# Fitting a helical minibinder to a polyketide cyclase

A surface that mixes hydrocarbon with charge poses a double problem: its partner must cover the nonpolar side chains without stranding the ionic ones away from water. This site, on a polyketide cyclase from unclassified Chloroflexota, set leucines and methionines among arginines and glutamates. All structures and binding effects described here were computed, and none should be taken as a laboratory observation.

Target sequence: MAKVQLRKIVKAPIEKVVEYFGNSEQYLGTQSDPGVSRKIISRKENEMIVEEERDAGRRRLKTTQRIVLRLPHRVETEVIDGLAKGSKSTTSFEAVPEGTSVTYTTDVKFGGMAGKVLGRLGKPLLKKMMEEEMEAAAEKARKYLEGEQ

Starting binder, 70 residues: MSRREMLRRAREAVREFRRMLESGEASEESLDQQYEYVERLERYLERHDGPEYAELKRLARRYLERYRAR

The predicted pose of the binder on its target:
Amino acid sequence: MAKVQLRKIVKAPIEKVVEYFGNSEQYLGTQSDPGVSRKIISRKENEMIVEEERDAGRRRLKTTQRIVLRLPHRVETEVIDGLAKGSKSTTSFEAVPEGTSVTYTTDVKFGGMAGKVLGRLGKPLLKKMMEEEMEAAAEKARKYLEGEQ
Amino acid sequence: MSRREMLRRAREAVREFRRMLESGEASEESLDQQYEYVERLERYLERHDGPEYAELKRLARRYLERYRAR
């Protein structure tokens, strides 16, 4: 289990920030990774089910995520099937004098035999890698939101 | 965590992936999870400069390709 939290100030009005993160197709499109495909398999007013597939040659590694919109306050995501099932994240928004404070929180679960393989030695590295990934993703969102101003 | 300690842990993760691929004893779930971990690690190593990062990235990529060819 690895928990990471990051806070960024985005120099944009909270309404614009909330619109960006609340539009899951647009947000997910700006966060695309090579070799990863995402498909919305269910959509309701405030909930989406997204299937993510990573091409691993002869295997396709799938995860299923549930995204819950609790706008204007936050977006919640949970991995409900696949590797890291039970992992949760939240992106929260607060208006501040400088613009919008965005808080990213992620709690990654690695269970079963795979959890044993990661062990004591693997968790600190995983946390470090997750921190850098979250920084990169948050910076990408900040640049997009501030560049569109 | 220091750069030296991070590299040591990264090397061990890649070696463990190799051992899992070569032995065939790991469950498919364990191997899939180690693959995803090493793939994430390869991207991390790519973002850093230095001969130690470059060497380990090449090793990680080798075993990732081996997994994909199974």

Each variant introduced replacements into the incumbent, the best binder up to that point, and was judged against it.

## p.Tyr35Ser and p.Tyr44Arg

Put simply, this pair made the modelled binder hold the target far less tightly, and it was dropped. Binder Tyr35 had rested on target Ala56 and Leu61, and Tyr44 on target Lys128, Met129 and Glu132. No reliable pose emerged, plausibly because both aromatic surfaces disappeared together.

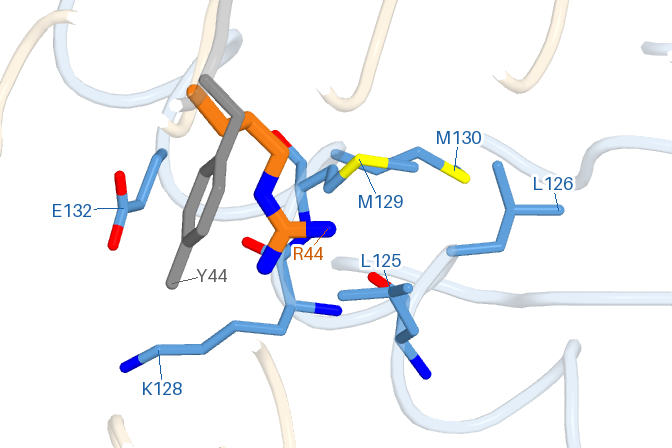
Replacement p.Tyr44Arg is overlaid on the earlier pose near target Met129 and Glu132, with the old side chain gray, the new orange and target residues blue. In every panel, a dashed line is a polar contact in that particular model; the discussion ignores those that don't recur across predictions.

## p.Glu36Leu

Per the model, binding moved upward with p.Glu36Leu, and this variant became the incumbent. Midway along the binder's second helix, glutamate had touched target Leu83; leucine reached both Leu83 and Leu61. Hydrocarbon probably suited these neighbors better than a carboxylate, which is costly to strip of water.

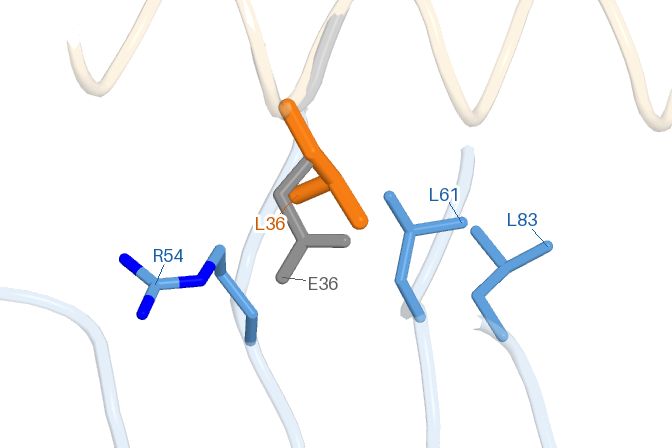
Replacement p.Glu36Leu is shown with target Arg54, Leu61 and Leu83.

## p.Ala13Val and p.Gln33Glu

The predicted consequence for complex formation was negligible, and the incumbent stayed. In the first helix, Val13 only grazed the target, as alanine had. Binder Glu33 gave up target Leu83 but hydrogen-bonded to the target's Gly112 backbone, while binder Arg47 lost its salt bridge to target Glu132.

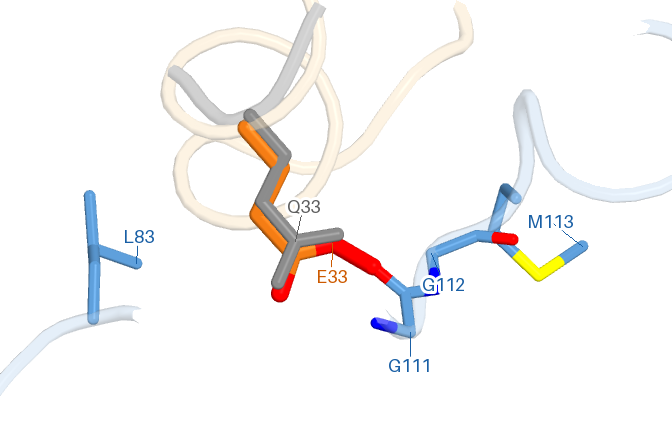
Replacement p.Gln33Glu is shown with target Leu83, Gly111 and Gly112.

## p.Arg9Gln

After p.Arg9Gln, predicted affinity was essentially the same, so arginine was retained. Binder Arg9 had hydrogen-bonded to the target's Leu121 backbone and lain against Pro124 and Leu125. Glutamine bonded to the Leu125 backbone instead, suggesting that positive charge was dispensable here.

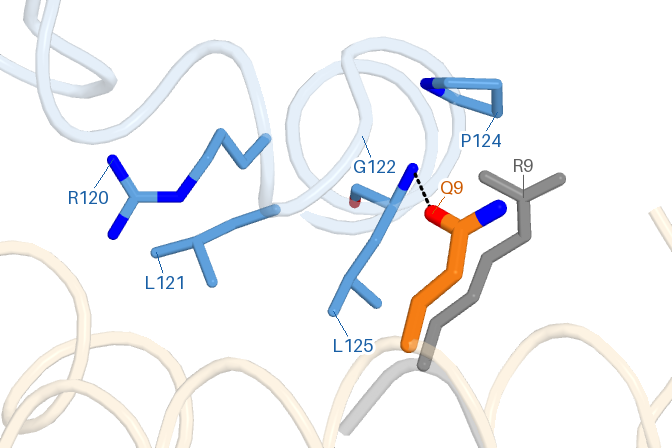
Replacement p.Arg9Gln is shown with target Leu121, Pro124 and Leu125.

## p.Asp32Gly and p.Tyr67Trp

Compared with the incumbent, this variant showed a loss of predicted affinity and was discarded. Glycine surrendered binder Asp32's salt bridge to target Arg59 and its contact with Leu61. In the third helix, Trp67 covered target Ala56, Arg59 and Leu61, more than tyrosine had. The missing bridge, or glycine's poor helix propensity, may have outweighed that coverage.

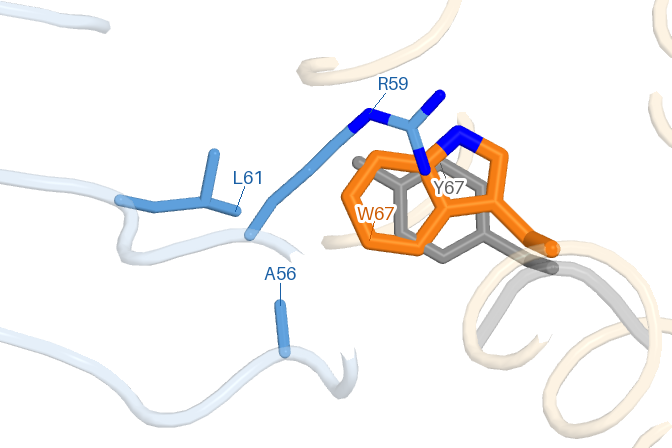
Replacement p.Tyr67Trp is shown with target Ala56, Arg59 and Leu61.

## p.Ala10Leu and p.Leu41Asp

With these replacements, the complex was expected to form far less readily, and neither was kept. Binder Ala10 had skimmed target Leu125, and Leu41 had leaned on target Met129. The variant had no dependable pose; charge beside methionine or crowding at position 10 could have been responsible.

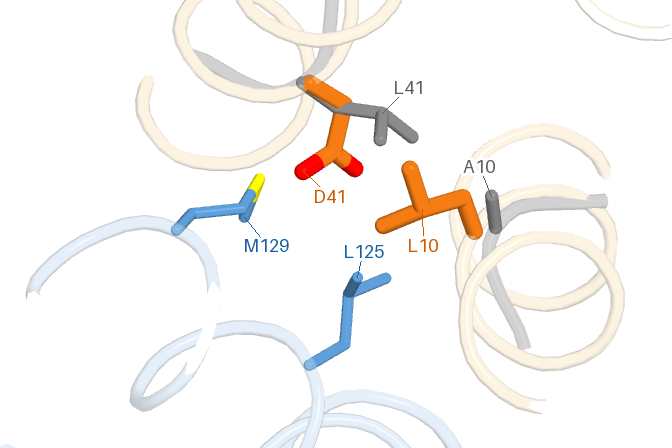
Replacements p.Ala10Leu and p.Leu41Asp are overlaid on the earlier pose near target Leu125 and Met129.

## p.Arg40Ile and p.Arg43Phe

In short, this pair greatly loosened predicted binding and was rejected. Binder Arg40 had lain along target Leu126 and Met129 and formed a salt bridge with Glu133. In a shifted pose, Ile40 met target Leu118 and Met129, while Phe43 abutted Glu133. Losing the bridge may have cost more than removing binder Arg43 from target Arg54's like charge saved.

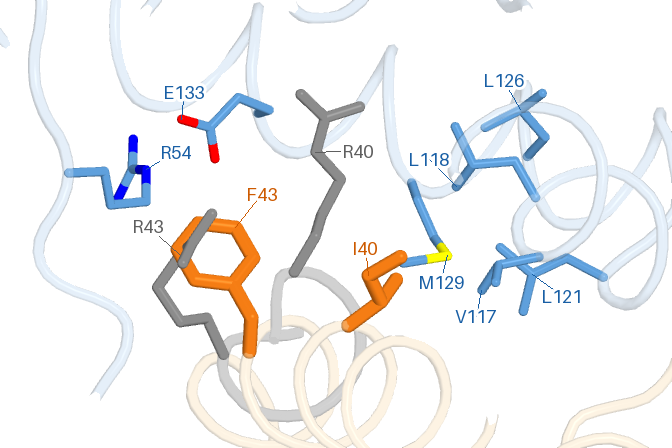
Replacements p.Arg40Ile and p.Arg43Phe are shown with target Arg54, Leu118, Met129 and Glu133.

## p.Leu41Phe and p.Tyr67Leu

Modelled binding moved neither up nor down appreciably, leaving the incumbent in place. Binder Phe41 added target Leu125 to leucine's Met129 contact, while Leu67 traded tyrosine's hydrogen bond with target Arg59 for contact with Arg58. The pose shifted, but position 41 apparently tolerated a larger nonpolar group.

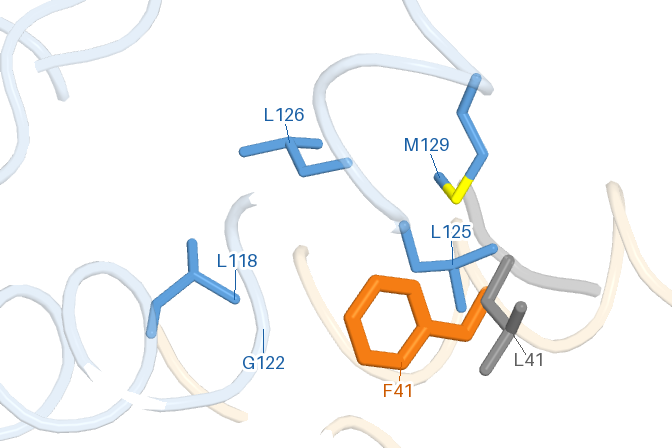
Replacement p.Leu41Phe is shown with target Leu125 and Met129.

## p.Glu28Ala and p.Arg70Gly

These replacements made no real difference to predicted complex formation and were not adopted. Binder Glu28's salt bridge to target Arg59 vanished, as did terminal Arg70's backbone hydrogen bond to target Arg58. Neither new residue made steady contact, so both interactions seemed expendable.

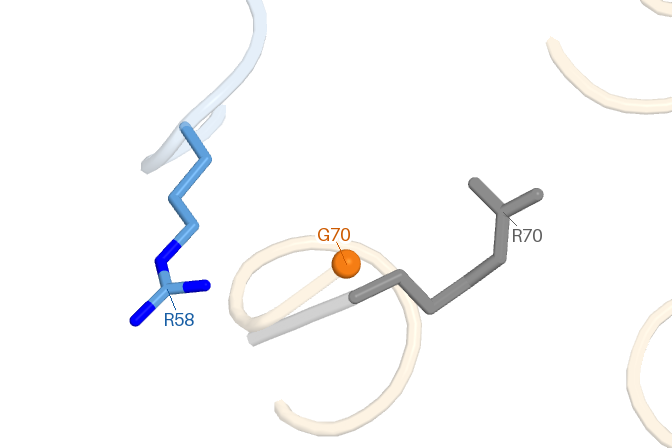
Replacement p.Arg70Gly is shown with target Arg58.

## p.Met1Ile and p.Glu28Asp

After these replacements, computed affinity was about the same, and the incumbent stood. At the binder's amino terminus, isoleucine touched target Pro124 as methionine had. The shorter Asp28 lost the bridge to target Arg59, again suggesting that this pairing contributed little.

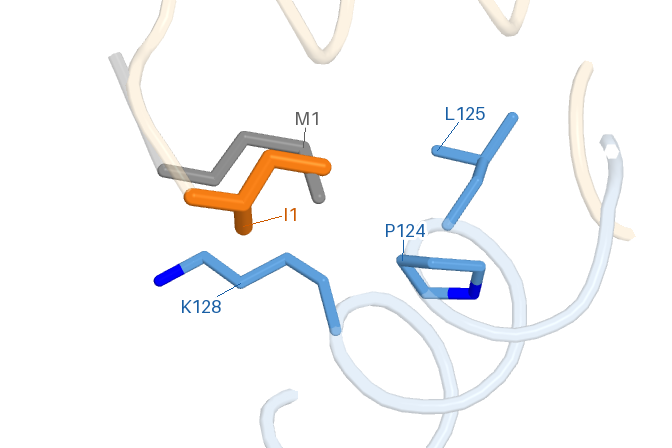
Replacement p.Met1Ile is shown with target Pro124, Leu125 and Lys128.

## p.Glu39Tyr

Relative to the incumbent, p.Glu39Tyr brought a loss of predicted affinity and was set aside. Tyrosine still touched target Arg54 but could not reproduce glutamate's salt bridge, and binder Arg68 lost its backbone bond to target Arg58. Charge complementarity thus appeared important at position 39.

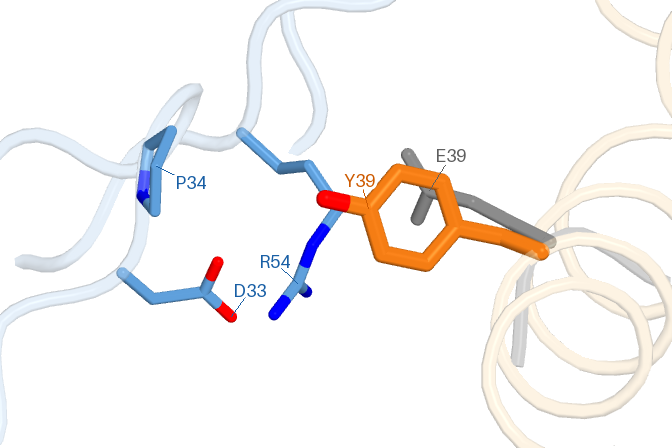
Replacement p.Glu39Tyr is shown with target Asp33, Pro34 and Arg54.

## p.Arg40Asp and p.Tyr44Lys

With this pair, the modelled complex formed much less readily, and the incumbent remained. Binder Arg40 had paired with target Glu133, and Tyr44 had covered target Met129 and hydrogen-bonded to Glu132. No credible pose resulted. Aspartate presumably faced a like charge, while lysine offered no ring to cover the methionine.

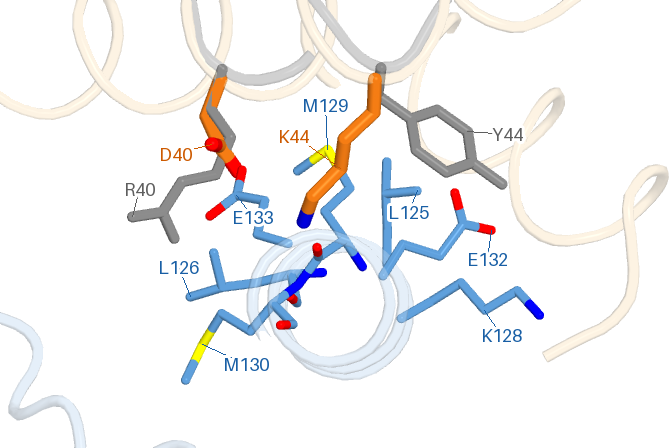
Replacements p.Arg40Asp and p.Tyr44Lys are overlaid on the earlier pose near target Met129, Glu132 and Glu133.

## p.Gln33Glu and p.Ala69Glu

Simply stated, this pair tightened predicted binding, and both replacements entered the incumbent. Binder Glu33 kept glutamine's contacts with target Leu83 and Gly111, adding Met113 and a hydrogen bond to Gly111's backbone. Glu69 bonded through backbone to target Arg58, which alanine had only brushed. Since p.Gln33Glu had earlier belonged to a neutral pair, credit remained uncertain.

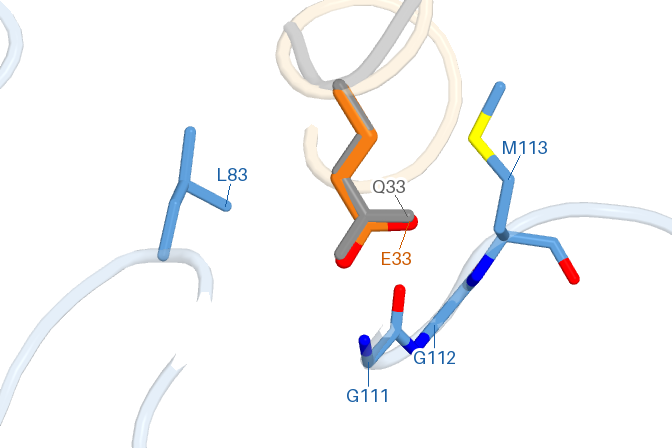
Replacement p.Gln33Glu is shown with target Leu83, Gly111 and Met113.

## p.Tyr67Phe

According to the model, binding held roughly level with p.Tyr67Phe, and tyrosine stayed. The ring still lay against target Arg59 but no longer hydrogen-bonded to it, implying that the hydroxyl added little.

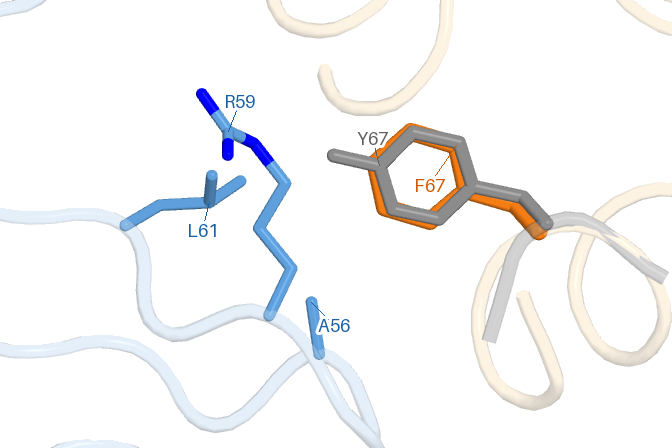
Replacement p.Tyr67Phe is shown with target Ala56, Arg59 and Leu61.

## p.Glu33Gln and p.Leu36Lys

The predicted consequence for complex formation was a loss, so neither replacement survived. Binder Gln33 relinquished target Gly111 and Met113, touching Leu83 and Ala114 instead. Lys36 kept target Leu83 but lost Leu61. Although not isolated here, lysine, like glutamate earlier, probably matched these leucines poorly.

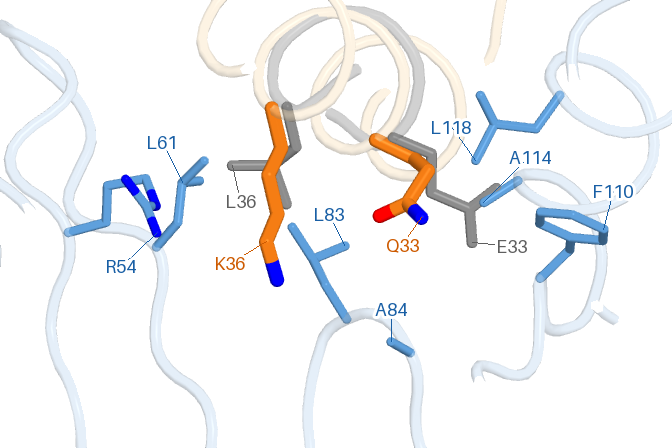
Replacements p.Glu33Gln and p.Leu36Lys are shown with target Leu61, Leu83 and Ala114.

## p.Ala10Gly and p.Tyr44Phe

After these replacements, predicted affinity was higher, and the variant became the incumbent. Binder Gly10, like alanine, scarcely reached target Leu125. Phe44 preserved tyrosine's contacts with target Lys128, Met129 and Glu132 and added Leu125, while binder His48 gained a hydrogen bond to Glu132. Closer nonpolar packing was a plausible cause, though glycine's share was unknown.

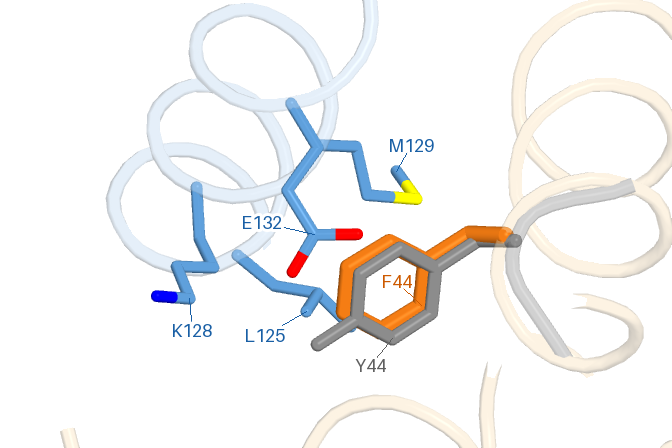
Replacement p.Tyr44Phe is shown with target Leu125, Lys128, Met129 and Glu132.

## p.Ala13Val and p.His48Arg

Against the incumbent, this variant showed a loss of computed affinity and was not kept. Binder Val13 made only glancing contact with target Leu125. In the loop after the second helix, Arg48 turned histidine's hydrogen bond with target Glu132 into a salt bridge but approached target Lys128. Repulsion there may have outweighed the new attraction.

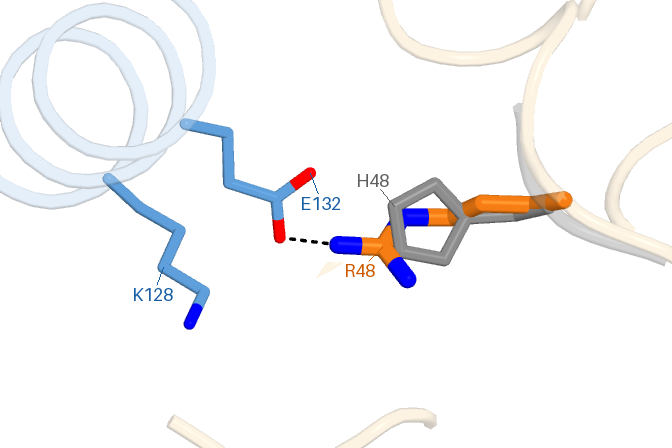
Replacement p.His48Arg is shown with target Lys128 and Glu132.

## The resulting binder and its site

The best design carried p.Ala10Gly, p.Gln33Glu, p.Glu36Leu, p.Tyr44Phe and p.Ala69Glu. It was predicted to bind far better than the starting binder, with a confidently modelled interface.

Final sequence: MSRREMLRRGREAVREFRRMLESGEASEESLDEQYLYVERLERFLERHDGPEYAELKRLARRYLERYRER

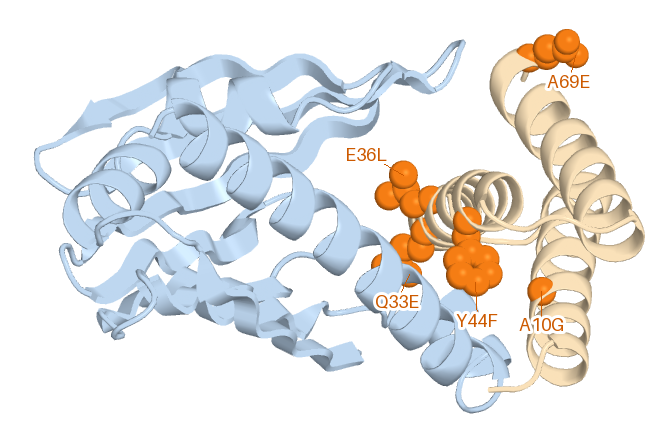
The final complex is shown with the target pale blue, the binder pale orange and the replaced side chains as orange spheres.

The predictions favored an interface carried by the binder's second helix. Leucine at position 36, against target Leu61 and Leu83, was the only gain isolated by a single replacement. Paired replacements pointed to an aromatic ring at 44 and a nonpolar residue at 41, both over target Met129. Binder Tyr35 and the unvaried Tyr37 supplied further packing.

Around this core, the predictions favored Glu39 opposite target Arg54 and, less directly, Arg40 opposite target Glu133 and Asp32 opposite target Arg59. Glutamates at binder positions 33 and 69 helped as a pair, while positions 1, 9, 28, 67 and 70 tolerated the substitutions in neutral variants. The modelled outcomes argued against charge at 36, 41 or 44, against breaking the central salt bridges, and, tentatively, against placing a cation beside target Lys128.